# Refining a minibinder against CutA

The target is the bacterial divalent-cation tolerance protein CutA: MTPVIVLVTASSLDEARAIAQGVLEAKLAACANIVPGLESHYWWQGKLETAAEFLLLIKSSREQFDALSILVKQLHSYECPEIVALAPEAVEASYLKWWRDEVTSGS

The starting design is a 93-residue minibinder: GPQRERRQLSGLTIEERYARNMQELLDYARRRLARLAAEARAEGGERGERILEQVRQALQVVDEIEAIGNLPHEDQVASYKLIFRLHNAIADQ

A model of the two together, with the target as the first chain:
Amino acid sequence: MTPVIVLVTASSLDEARAIAQGVLEAKLAACANIVPGLESHYWWQGKLETAAEFLLLIKSSREQFDALSILVKQLHSYECPEIVALAPEAVEASYLKWWRDEVTSGS
Amino acid sequence: GPQRERRQLSGLTIEERYARNMQELLDYARRRLARLAAEARAEGGERGERILEQVRQALQVVDEIEAIGNLPHEDQVASYKLIFRLHNAIADQ
Repeated sequence: MTPVIVLVTASSLDEARAIAQGVLEAKLAACANIVPGLESHYWWQGKLETAAEFLLLIKSSREQFDALSILVKQLHSYECPEIVALAPEAVEASYLKWWRDEVTSGS
Repeated sequence: GPQRERRQLSGLTIEERYARNMQELLDYARRRLARLAAEARAEGGERGERILEQVRQALQVVDEIEAIGNLPHEDQVASYKLIFRLHNAIADQ
């Protein structure tokens, strides 16, 4: 199991909660943090837009990323949601053991 | 709410997009189960045959879900969770 932190942006707290619960209940994540107060600036269809959003930090695995992404897309209101995996440089050993134990093996 | 349609690329409603995604979900599940079957065939023996039977049963669940069609959104999500719990139970033995 190779740990990754998956960044997902959500349009509302209710959406973030649904995503967090969904990925945890499916055993695709060990933990999901919801961080409010995200202000997003982006180009969309040629216009510069600004939106208030919520950032999820999802502790998952490389092996489960595709399964996680599919579930997130089924829960997300956006057609093209941000779903980005970051590999941690290091994880403290006892925390990593817990992380591995909580995420299902996807082989 | 008014935010349901934000960041849309196609002309599809959210419900139409979820239904399209459901087919992609079922196809992905089949690919994962096929990988388990290929590994089981390579292994062979009693364990390999047992895994192949379990994969066949899981694929039948996928087929039954597909045959229902037009599932409500909550049942789409529940079906995904069921399929991948079955897959992972097979993969973890």

Binder helices 1 and 3 meet a CutA helix bearing A67, I70, L71, Q74 and L75. Helix 3 also reaches target E25 and the tail around target T104, while the binder's N-terminal loop lies along target W44 and S77 to E79.

All structures and outcomes here come from computation, not experiment. Each mutant is compared with the baseline, the best design so far. Residues belong to the binder unless assigned to the target.

## V77I/K81I

Following V77I/K81I, the complex is predicted to be more stable. In helix 3, V77 touches only target L75, whereas the larger I77 also reaches target L71 and Q74. Position 81 trades a salt bridge to target E25 and contact with target G22 for packing against target E25 and A26. Broader nonpolar contact probably helps, though neither substitution can be credited alone. This mutant becomes the baseline.

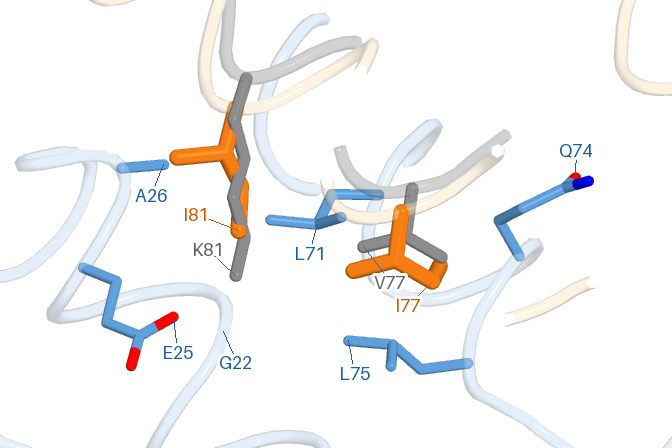
V77I/K81I, with old side chains gray, new ones orange, and target G22, E25, A26, L71, Q74 and L75 blue. These views use one predicted model apiece and draw its polar contacts as dashes; the text follows the consensus of the predictions, so the two can differ.

## R4Q/Y80K

The predicted binding outlook for R4Q/Y80K is strongly negative. Loop residue R4 only grazes target Y78, but Y80 in helix 3 rests on target I70 and L71 and hydrogen-bonds to the target A67 backbone. The mutant cannot be placed reliably, perhaps because lysine brings charge into a nonpolar patch.

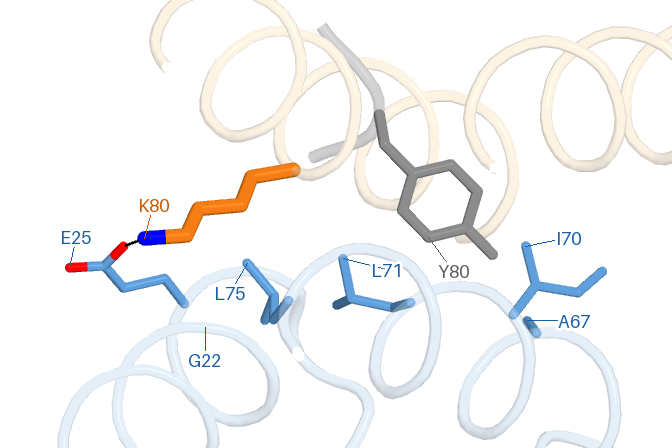
Y80K beside target A67, I70 and L71.

## S10N/L25T

With S10N/L25T, the result is a far looser predicted binder than the baseline. S10 in the loop hydrogen-bonds to target E79 through backbone and side chain, and L25 in helix 1 touches target I70 and Q74. No dependable model of the complex emerges; disturbing either site could be responsible.

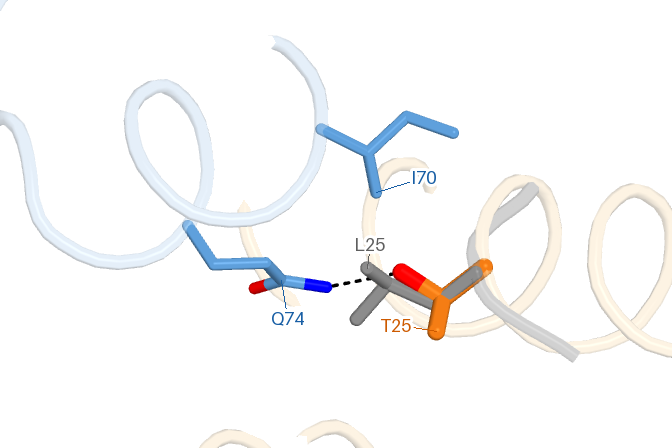
L25T beside target I70 and Q74.

## Y18V/D92Y

For Y18V/D92Y, the computed verdict is strongly unfavorable. Y18 in helix 1 packs and hydrogen-bonds with target Q74 and H76, while valine keeps no lasting contact. In helix 3, Y92 lies against target T104, replacing aspartate's hydrogen bond to target S105. Elsewhere, I14 and N88 lose packing and R85 gains some. Losing the Y18 ring is a plausible cause, but is not isolated.

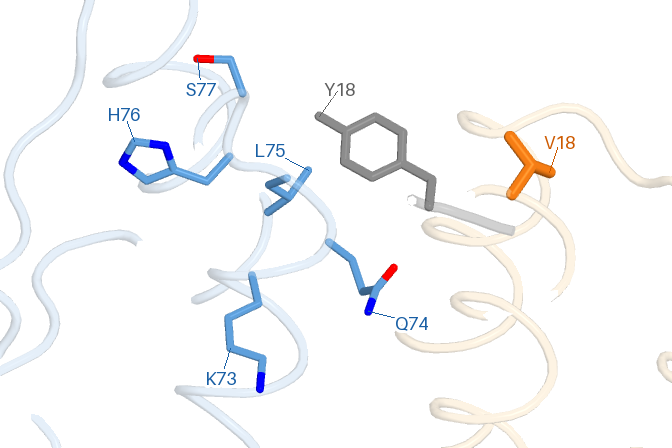
Y18V beside target K73 to S77.

## E5W/Y18V

E5W/Y18V pushes predicted binding sharply downward. Loop residue E5 has no steady partner to lose, and the mutant's placement is uncertain. A second large drop involving Y18V suggests that a short, branched side chain cannot replace tyrosine against target Q74 and H76.

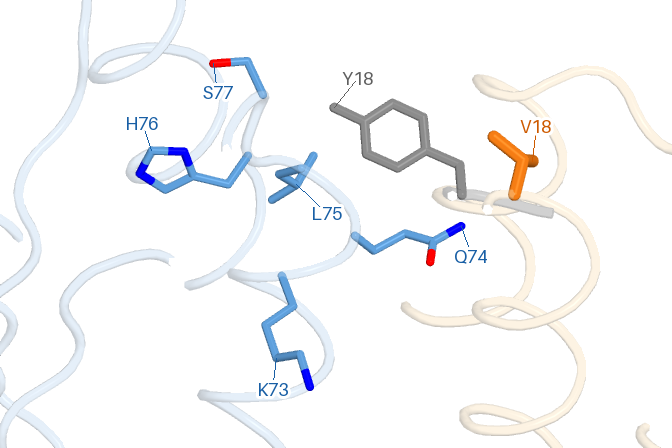
Y18V with target Q74, H76 and their neighbors.

## I77M/R85S

With I77M/R85S on the binder, expected binding is far below the baseline. In helix 3, I77 fits against target L71, Q74 and L75, and R85 hydrogen-bonds to the target E25 backbone. Serine may be too short for that bond, or methionine may fit poorly, but no trustworthy structure is available to decide.

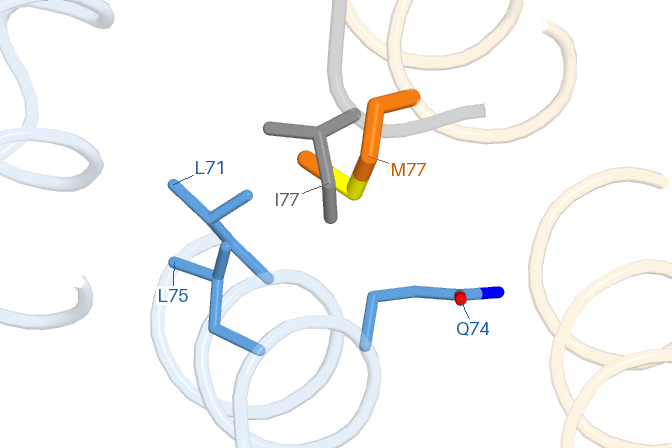
I77M beside target L71, Q74 and L75.

## E5Q

Following E5Q, the modelled complex is about equally stable. Neither side chain holds a contact with CutA, so the charge at this loop position appears to matter little. The baseline keeps E5.

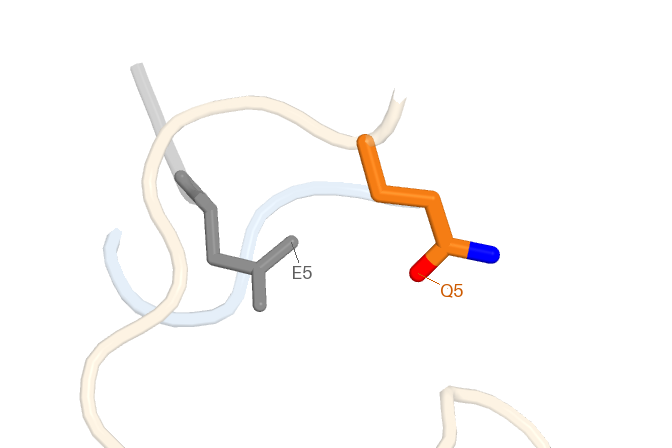
E5Q, with the old binder overlaid on the new pose and no target residue near enough to draw.

## R85E/N88D

The computed outlook for R85E/N88D is strongly negative. In the baseline, R85 donates a hydrogen bond to the target E25 backbone and N88 touches target T104. The mutant's arrangement is unresolved, but glutamate cannot donate that bond, and added negative charge on helix 3 may repel target E25.

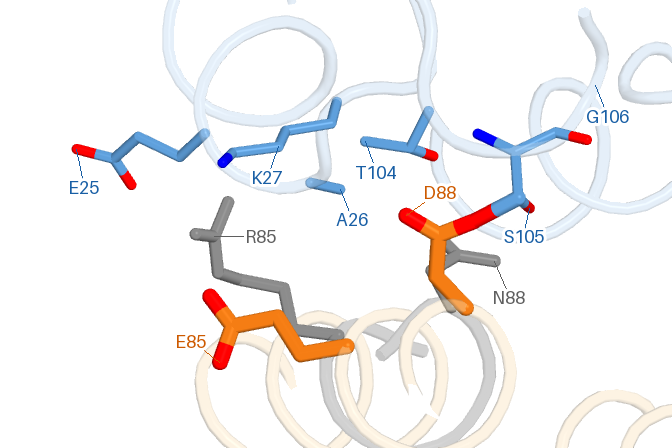
R85E/N88D beside target E25 to K27 and T104 to G106.

## R4K/Y28I

R4K/Y28I yields a looser predicted binder than the baseline. K4 brushes target Y78 just as arginine does. In helix 1, I28 retains target D66 and I70 but loses tyrosine's packing and hydrogen bond with target A67. N21, E24 and R32 gain contacts while I14 and L25 lose theirs, suggesting that the helix settles less well without the ring.

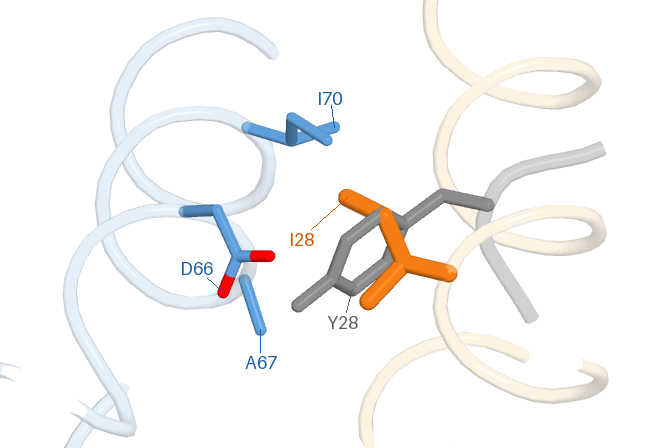
Y28I beside target D66, A67 and I70.

## R6Y/N88T

For R6Y/N88T, the predicted verdict is neutral. Loop position 6 stays against target W44 but gives up a salt bridge to target E49, and T88 preserves the contact with target T104. The salt bridge seems dispensable here. Neither substitution is kept.

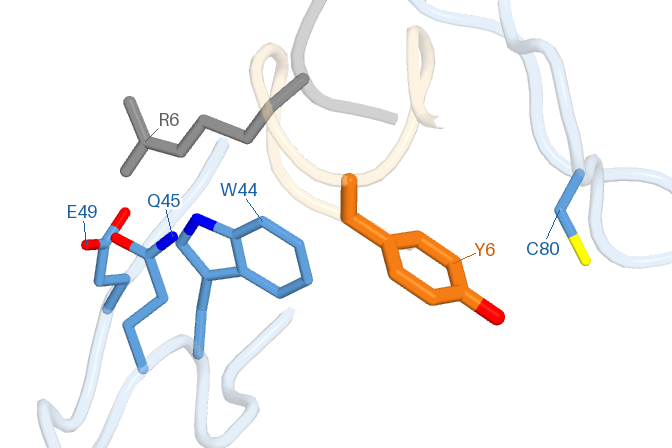
R6Y beside target W44, Q45, E49 and C80.

## Y28R

Y28R sends expected binding steeply downward. Tyrosine covers target D66, A67 and I70; with arginine, the binder finds no convincing placement. This lone substitution suggests that the patch needs the ring more than a positive charge near target D66.

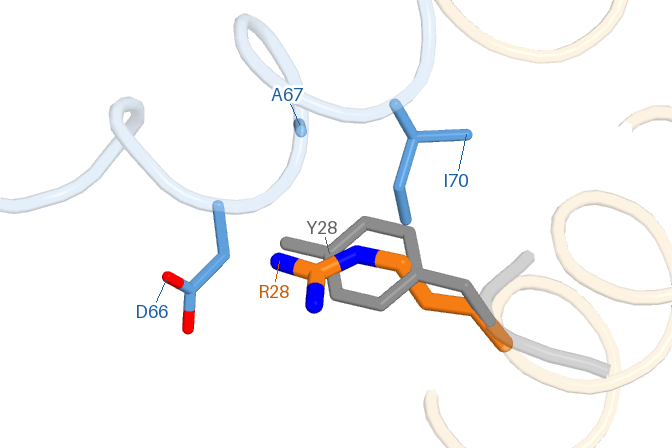
Y28R beside target D66, A67 and I70.

## R4M/S10K

With R4M/S10K on the binder, predicted binding is down. Neither new loop residue keeps a steady contact, so a light touch on target Y78 disappears along with the hydrogen bonds from S10 to target E79. The latter is probably the greater loss: lysine complements glutamate in charge, yet does not reproduce serine's short-range geometry.

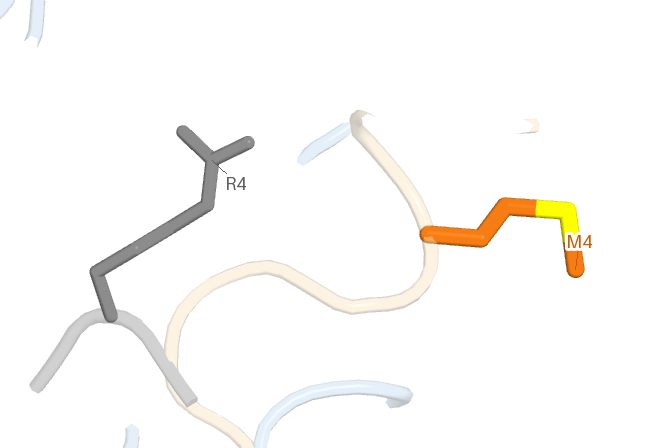
R4M, with the old binder overlaid on the new pose and no target residue within drawing range.

## R4F/A91V

Following R4F/A91V, computed stability is about unchanged. F4 merely skims target S77 and Y78, and position 91 in helix 3 has no regular partner before or after. D92 loses its hydrogen bond to target S105 without evident net cost. The baseline stands.

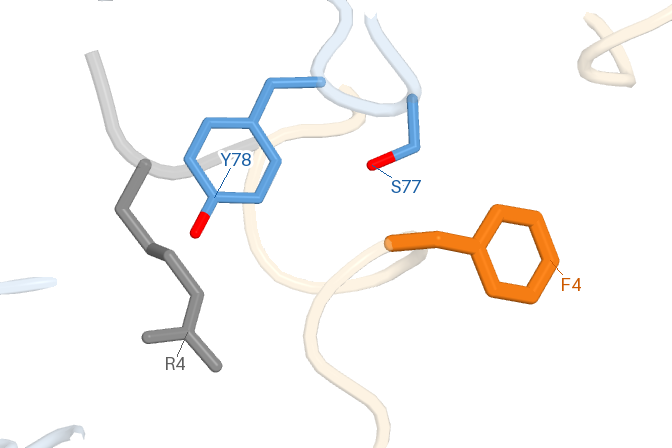
R4F near target S77 and Y78, with the old binder overlaid on the new pose.

## E5V/Q76Y

The modelled outlook for E5V/Q76Y is strongly negative. E5 has no stable contact, whereas Q76 in helix 3 hydrogen-bonds to target Q74. A bulky ring may disrupt that pairing, although the mutant's structure is too uncertain to confirm it.

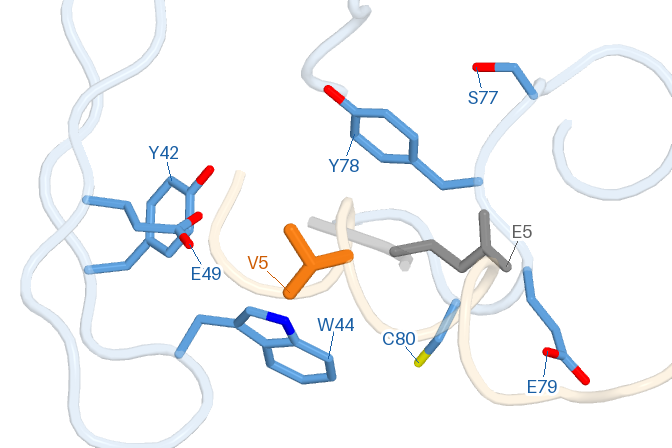
E5V with target Y42, W44, E49 and S77 to C80.

## Y18T/N21H

Y18T/N21H gives a much looser predicted binder. In helix 1, N21 scarcely reaches target Q74, while Y18 engages target Q74 and H76. The new contacts cannot be assigned, but the result again fits a need for tyrosine at position 18.

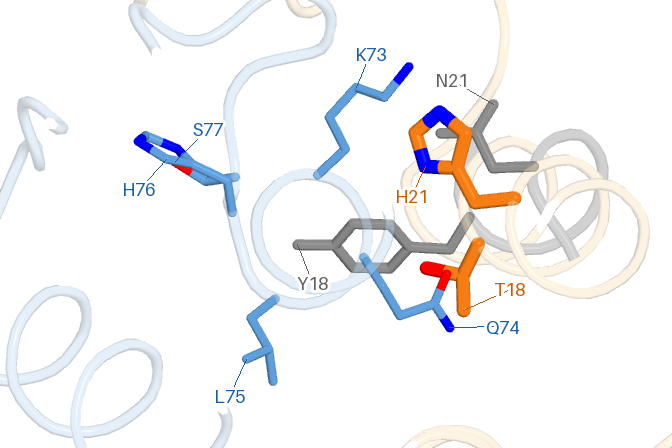
Y18T/N21H beside target K73 to S77.

## Y80M

For Y80M, the computed verdict is favorable. Methionine gives up the hydrogen bond to the target A67 backbone and shifts its packing from target I70 and L71 to target L71 and Q74. I81 takes over from I77 against target L71, and R85 gains target A26 and K27, while L25 loses target Q74 and Y28 its hydrogen bond. A flexible side chain that, unlike lysine, is uncharged may let helix 3 seat better. Y80M joins the baseline.

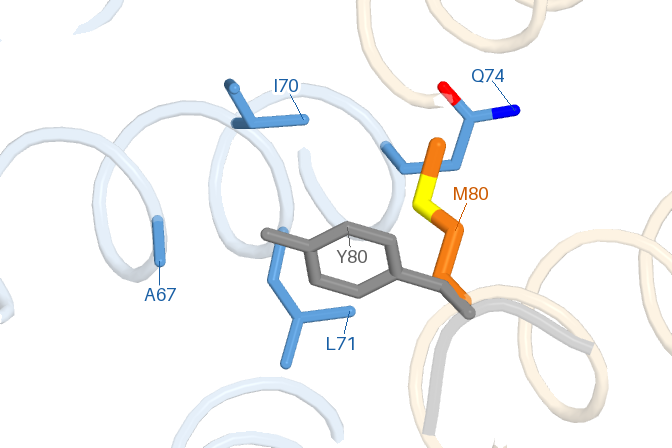
Y80M beside target A67, I70, L71 and Q74.

## R6P/I81R

R6P/I81R pushes predicted binding downward. R6 has no steady contact in this baseline, and P6 adds a backbone hydrogen bond to target W44. R81 keeps target E25 and A26 and restores the salt bridge, but loses target L71; R85 and A91 also shed contacts. As with K81I, nonpolar packing seems more useful here than charge pairing.

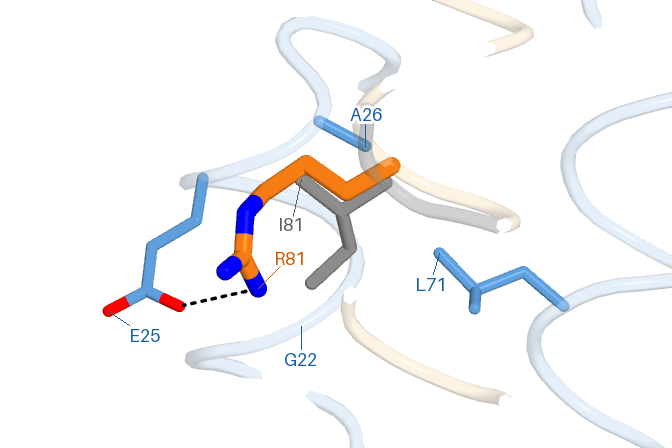
I81R beside target G22, E25, A26 and L71.

## R32Q

With R32Q on the binder, expected binding is roughly flat. Helix 1 loses its hydrogen bond to the target G106 backbone, and H87 loses contact with the same residue. R85 parts from the like-charged target K27, which might compensate. The baseline retains R32.

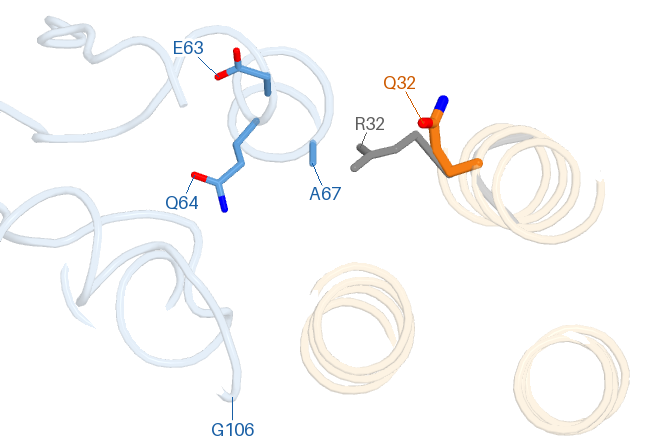
R32Q with target E63, Q64, A67 and G106.

## E5P/L25F

Following E5P/L25F, the complex is predicted to be more stable. P5 rests against target S77, where glutamate has no lasting contact, and F25 takes leucine's place against target I70. Proline may stiffen the loop and phenylalanine may cover more nonpolar surface, but their effects cannot be separated. Both are carried forward.

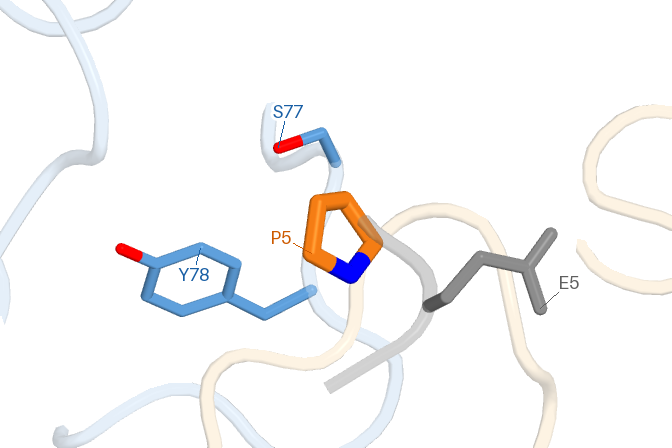
E5P beside target S77 and Y78.

## The final design

The best design carries E5P/L25F/V77I/Y80M/K81I. Its interface is confidently modelled, and it is predicted to bind far better than the start.

Its sequence is: GPQRPRRQLSGLTIEERYARNMQEFLDYARRRLARLAAEARAEGGERGERILEQVRQALQVVDEIEAIGNLPHEDQIASMILIFRLHNAIADQ

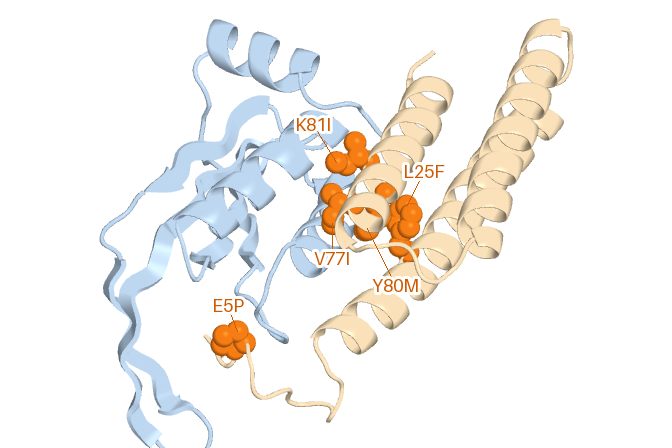
The final complex, with CutA pale blue, the binder pale orange and the substituted side chains as orange spheres.

## What CutA wants from a binder

The predictions favor nonpolar coverage of target I70, L71 and L75, supplied by F25, Y28, I77, M80 and I81. The evidence is most direct for tyrosine at 28 and methionine at 80, where substitutions are tested alone.

Around this core, they favor keeping well-placed polar groups: Y18 and Q76 at target Q74, the small S10 at target E79, and R85 at the target E25 backbone. These preferences are inferred from paired substitutions, as is that for proline at 5. Positions 4, 6, 32, 88 and 91 tolerate some change.

The predictions argue against positive charge at 28, 80 or 81, acids at 85 and 88 together, small replacements for Y18, and a bulky ring at 76. On this surface, a possible salt bridge appears to be a poor trade for close packing.